# Redesigning a minibinder for a Bacillota polyketide cyclase

The target is a Bacillota protein of the polyketide cyclase / dehydrase and lipid transport family.

Target sequence: MATSTIQATFPCDIQKVWNMVTSLENISWRSDLCKIQVLTPTKFVEYTKEGYSTTFTITRTEPCQCWEFDMENNSIKGHWAGVFSYQNGKTTIIFTETVDAKKVLLKPFLKIYLKKQQLAYISDLKKALQN

Starting binder: SVKEELMEAVLAALRTMAKEIARMILKGAKKEDIKDGAEEQLNLVSYFQREGLLEAADARQFRSVFRKLRDAADGKEPERVAREVLALFAGQ

All structures and substitution effects described here were computed, not measured.

## 1. Leu44Arg

Leu44, in the binder's second helix, packed against the target's Phe109. Replacing it with arginine was predicted to boost binding greatly, and this mutant became the working design.

Arg44 kept that packing and added hydrogen bonds to the target's Leu105 backbone and Tyr113. Arginine probably suits the site because its hydrocarbon stem can lie against a ring while its tip reaches polar partners. The gain came despite the binder losing a salt bridge from Glu40 to target Lys103 and a hydrogen bond from Gln41 to the Leu105 backbone.

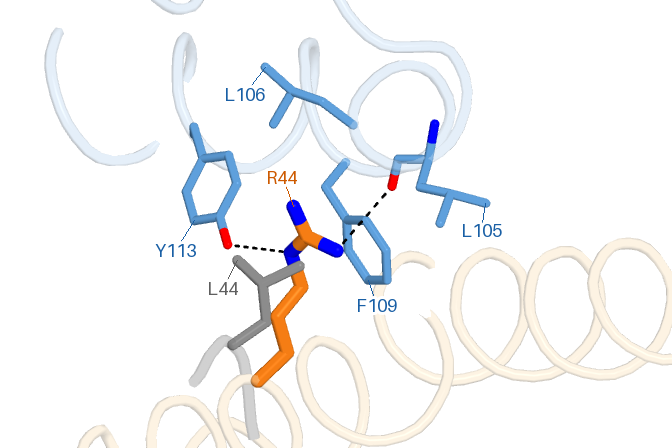
Leu44Arg, with the old side chain in gray, the new one in orange, and target residues Leu105, Leu106, Phe109 and Tyr113 in blue. Each close-up shows one of several predicted models, with close polar atoms joined by dashes; the text counts only contacts that most of the models share.

## 2. Glu20Tyr

Glu20, in the binder's first helix, had no stable contact with the target. With tyrosine there, predicted affinity increased, and the substitution was kept.

Tyr20 rested on the target's Val104 and Leu105. An aromatic ring likely covers these nonpolar side chains better than a charged carboxylate can.

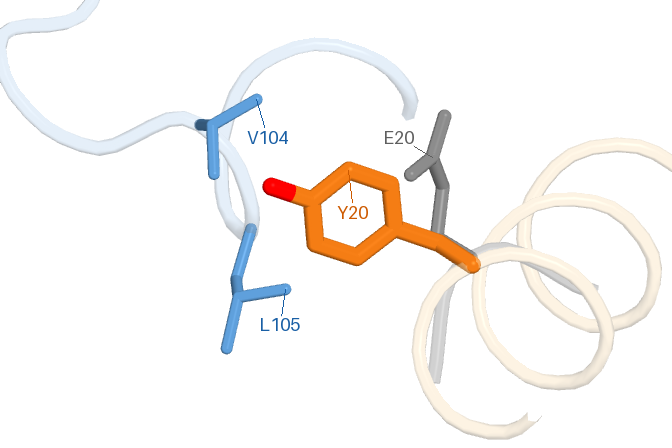
Glu20Tyr beside target residues Val104 and Leu105.

## 3. Val2Ile

Val2, at the start of the first helix, only grazed the target's Leu119. The isoleucine mutant ranked lower and was set aside.

Ile2 packed more fully against Leu119, so the contacts do not explain the decline.

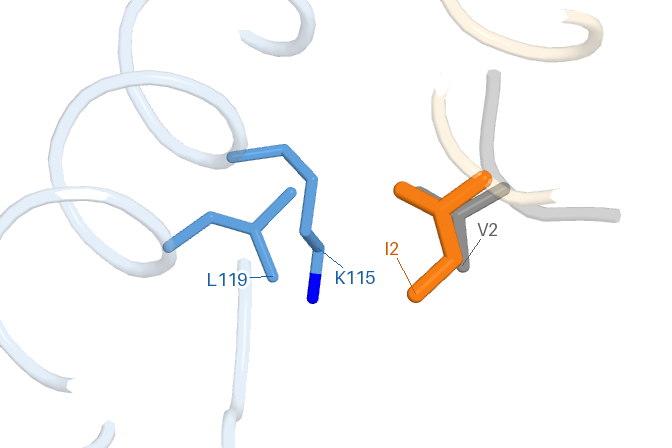
Val2Ile with target residues Lys115 and Leu119.

## 4. Leu14Phe + Thr16Val + Met17Asn

In the first helix, Leu14 touched the target's Phe109, Thr16 touched Pro108, and Met17 touched both of these and Leu105. Together, the substitutions were predicted to boost binding, and all were carried forward.

Phe14 and Val16 kept their predecessors' partners. Asn17 gave up Phe109 but hydrogen-bonded to the Leu105 backbone, and the binder's Ile21 settled against Leu105. The new bond or better nonpolar packing may have helped, but no substitution can be credited separately.

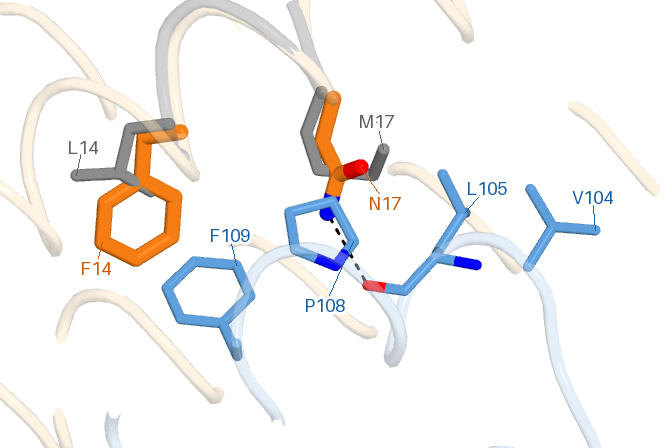
Met17Asn and Leu14Phe with target residues Val104, Leu105, Pro108 and Phe109.

## 5. Val10Phe

The binder's Val10 lay against Ile112 of the target. Predicted affinity decreased sharply with phenylalanine, so valine stayed.

Phe10 reached Phe109 as well as Ile112, but the binder's Leu6 lost Ile112 and Lys115, and Arg44 lost its backbone hydrogen bond. The ring may have wedged the surfaces apart.

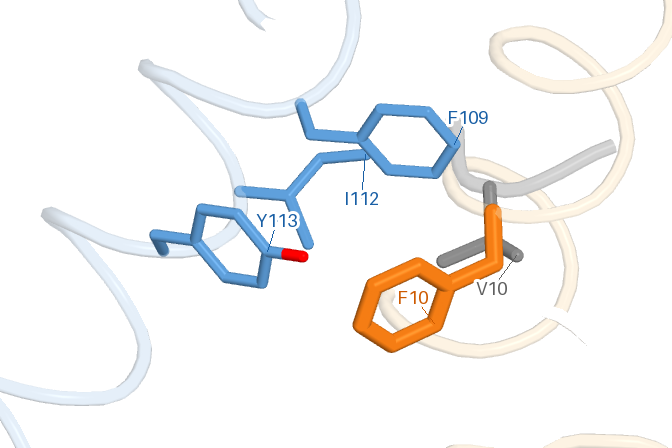
Val10Phe near target residues Phe109, Ile112 and Tyr113.

## 6. Gln41Trp

Gln41, in the second helix, brushed the target's Leu105 and Phe109. Tryptophan was predicted to diminish binding severely and was not adopted.

The mutant could not be placed reliably on the target. Its rigid double ring may have been too large, although no trustworthy contacts were available to support this.

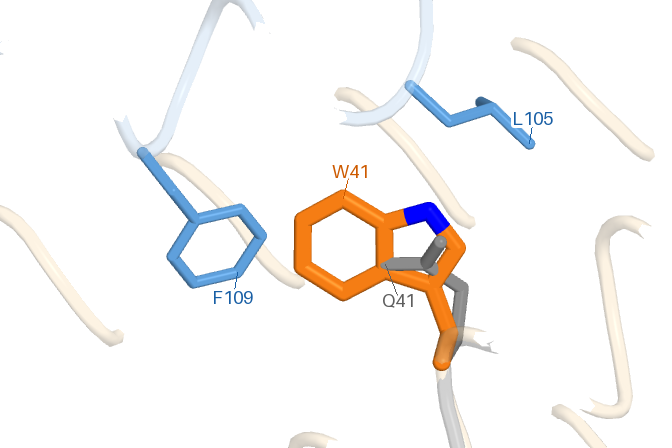
Gln41Trp, laid onto the earlier design's pose, with target residues Leu105 and Phe109.

## 7. Tyr47Ser

Tyr47, further along the second helix, leaned on the target's Tyr113 and Lys116. Serine left predicted affinity essentially unchanged, and the working design retained tyrosine.

Ser47 made no lasting contact, Arg44 lost its backbone hydrogen bond, and the binder's Glu51 stopped packing on Lys116. The tyrosine thus seemed dispensable, and losing that bond did not always carry a penalty.

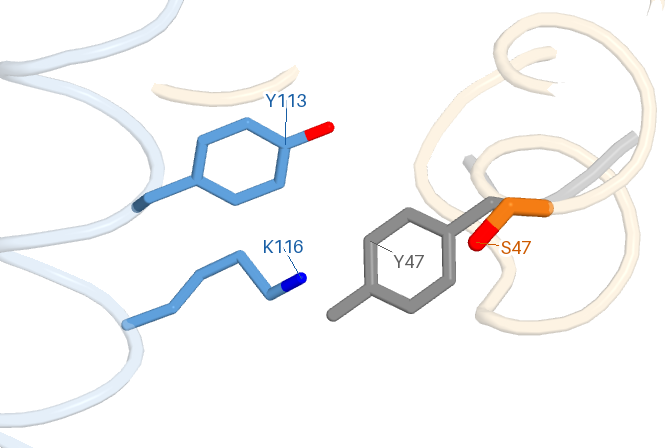
Tyr47Ser alongside target residues Tyr113 and Lys116.

## 8. Ala56Pro

Ala56, in the binder's third helix, did not engage the target. The proline mutant ranked about level with the working design and was not kept.

Pro56 also stayed clear of the target, though Glu51 lost its packing on target Lys116. Proline often disrupts helices, but this site apparently tolerated it.

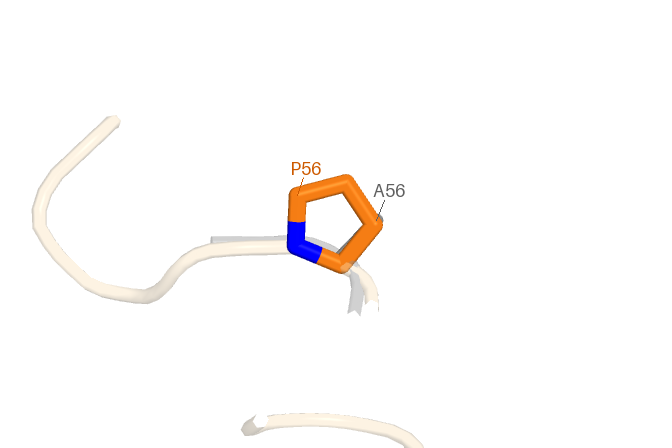
Ala56Pro, with no target residue close enough to be drawn.

## 9. Ala13Phe

Ala13, in the first helix, sat against the target's Pro108 and Phe109. With phenylalanine, the design ranked far lower, and alanine remained.

No dependable binding arrangement emerged. A spot filled by a methyl group probably had no room for a ring.

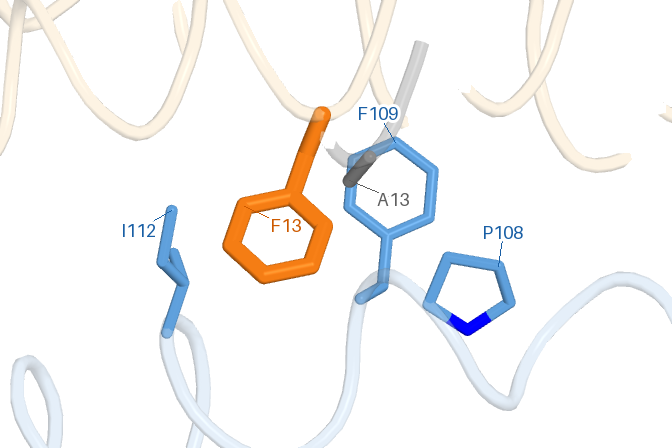
Ala13Phe with target residues Pro108, Phe109 and Ile112.

## 10. Ala13Ile

The same alanine, facing the target's Pro108 and Phe109, was next changed to isoleucine. Predicted affinity decreased steeply, and the mutant was dropped.

Ile13 kept both partners, but the binder's Ala9 and Val10 lost Ile112, and Leu6 lost Lys115. Although Glu40 and Arg44 gained packing on the target, the extra bulk seemed to lift the early part of the first helix away.

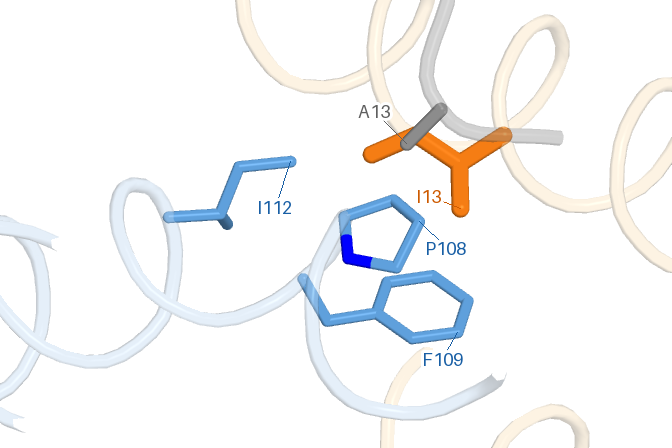
Ala13Ile facing target residues Pro108, Phe109 and Ile112.

## 11. Ile21Trp

The binder's Ile21 packed against the target's Leu105. Tryptophan was predicted to diminish binding greatly, so the working design stood.

Trp21 still touched Leu105, but binder residues Asn17 and Tyr20 lost Pro108 and Val104, respectively, and Arg44 lost its backbone hydrogen bond. The large ring likely displaced the target segment that these residues held.

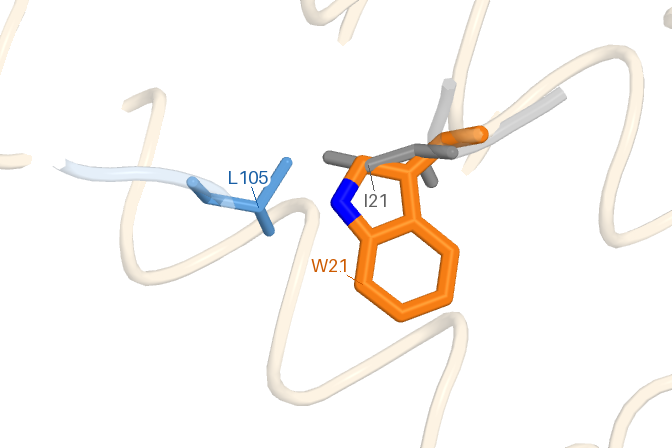
Ile21Trp next to target residue Leu105.

## 12. Ala13Val

Here valine replaced the alanine lying against the target's Pro108 and Phe109. This mutant ranked much lower and was discarded.

Val13 retained those contacts, but the binder's Val16 and Asn17 lost Pro108, and Arg44's backbone hydrogen bond disappeared. Taken with phenylalanine and isoleucine, this suggested that even modest added bulk prevented a close approach.

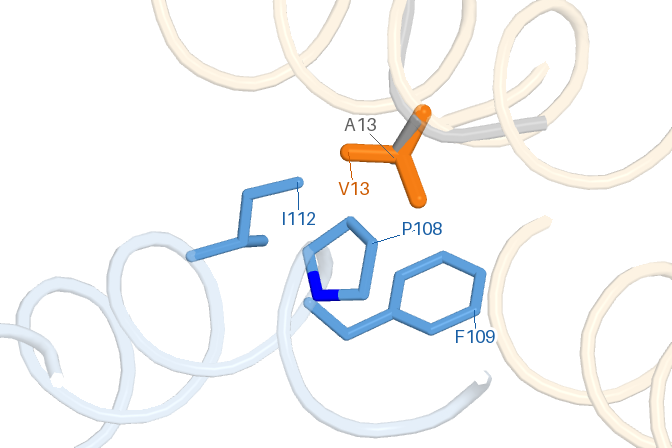
Ala13Val against target residues Pro108, Phe109 and Ile112.

## 13. Ala9Tyr + Tyr20Phe + Ile21Phe

The binder's Ala9 touched the target's Ile112, Tyr20 covered Val104 and Leu105, and Ile21 met Leu105. The combination caused a large decrease in predicted affinity and was not retained.

Each new residue kept the old partners, while Arg44 lost its backbone hydrogen bond. Crowding at position 21 would agree with the tryptophan result, but the other substitutions could also have been responsible.

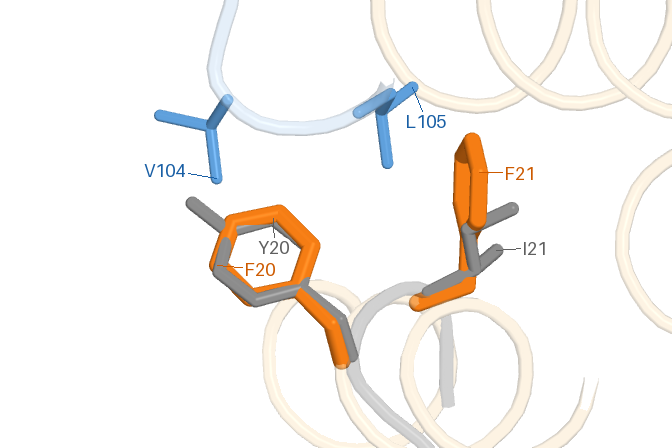
Tyr20Phe and Ile21Phe with target residues Val104 and Leu105.

## 14. Asn17Leu + Ile21Met + Gln41Met

The binder's Asn17 hydrogen-bonded to the target's Leu105 backbone and packed on Leu105 and Pro108. Ile21 touched Leu105, and Gln41 skimmed Leu105 and Phe109. These substitutions together were predicted to diminish binding and were left out.

Leu17 and Met41 both packed on Leu105 and Phe109, but Met21 lost steady contact. Neither position 17 nor Arg44 bonded to the backbone any longer, and the binder's Val16 and Tyr47 lost Pro108 and Lys116, respectively. The added nonpolar contact apparently could not offset these losses, though no single substitution can be blamed.

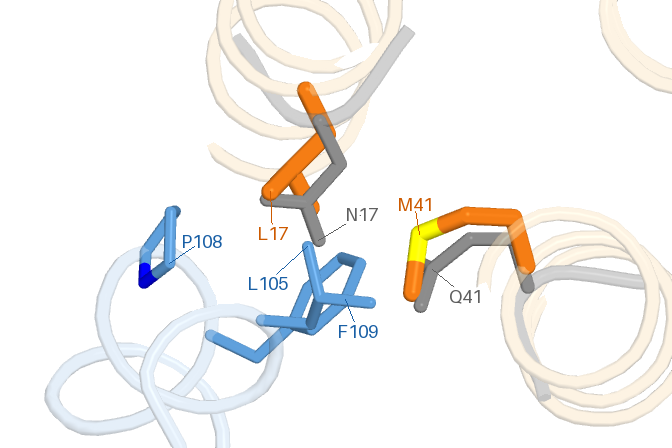
Asn17Leu and Gln41Met around target residues Leu105, Pro108 and Phe109.

## 15. Gly37Ala

Gly37, in the second helix, was just within reach of the target's Leu105. Alanine made little difference to predicted affinity, so glycine stayed.

Ala37 touched Leu105 just as faintly, suggesting that its methyl group neither filled a gap nor caused a clash.

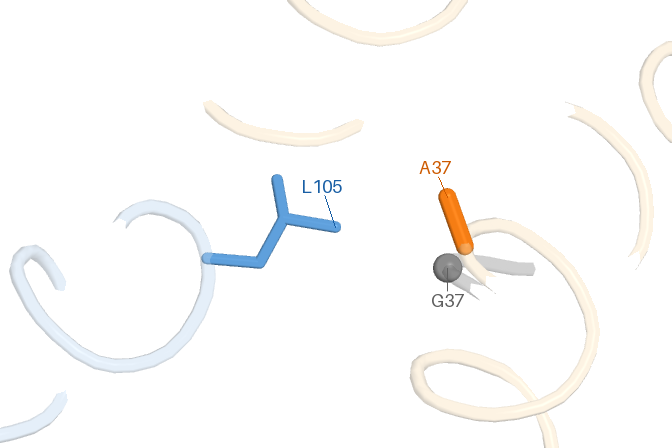
Gly37Ala near target residue Leu105.

## 16. Leu53Glu

Leu53, in a binder loop, rested on the target's Lys116. The glutamate mutant ranked about the same and was not taken up.

Glu53 kept the packing and formed a salt bridge with Lys116, while the binder's Phe48 gained packing on that lysine and Glu51 lost it. Since Glu51 already offered a complementary charge, another may have added little.

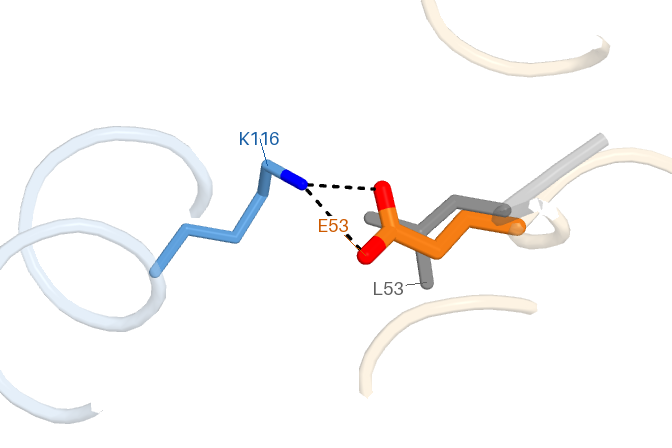
Leu53Glu beside target residue Lys116.

## What the predictions favor

The best design carried Leu14Phe + Thr16Val + Met17Asn + Glu20Tyr + Leu44Arg. It ranked far higher than the starting binder and had a confidently modelled interface.

Final binder: SVKEELMEAVLAAFRVNAKYIARMILKGAKKEDIKDGAEEQLNRVSYFQREGLLEAADARQFRSVFRKLRDAADGKEPERVAREVLALFAGQ

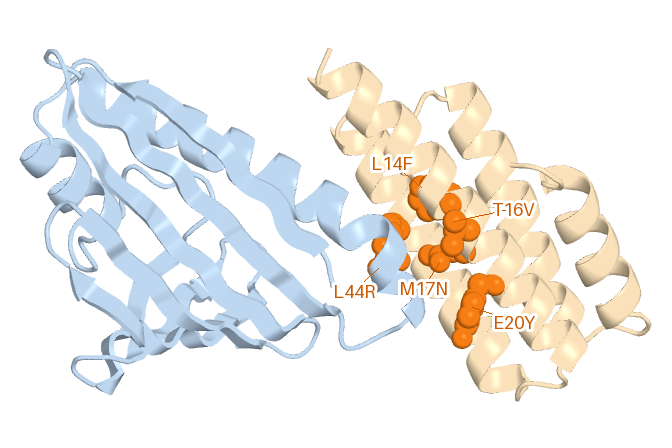
The final complex, with the target in pale blue, the binder in pale orange and the side chains that differ from the start as orange spheres.

The predictions favored a snug nonpolar cover over the target's helical Val104, Leu105, Pro108, Phe109 and Ile112. Binder positions 6, 9, 10, 13, 14, 16, 20, 21 and 48 supplied it, with alanine preferred at 13, valine at 10, isoleucine at 21 and tyrosine at 20.

They also favored polar groups able to reach the target's Leu105 backbone and Tyr113. Arg44 gave the clearest gain, while Asn17 was supported only in combination. Near the target's Lys116, Glu51 supplied a salt bridge, but another acid brought no predicted benefit and the binder's Tyr47 proved replaceable.

The main things to avoid were side chains larger than alanine at binder position 13 and bulky rings at 10, 21 and 41. Extra contact at one position was a poor guide to predicted affinity, especially when neighboring residues lost theirs.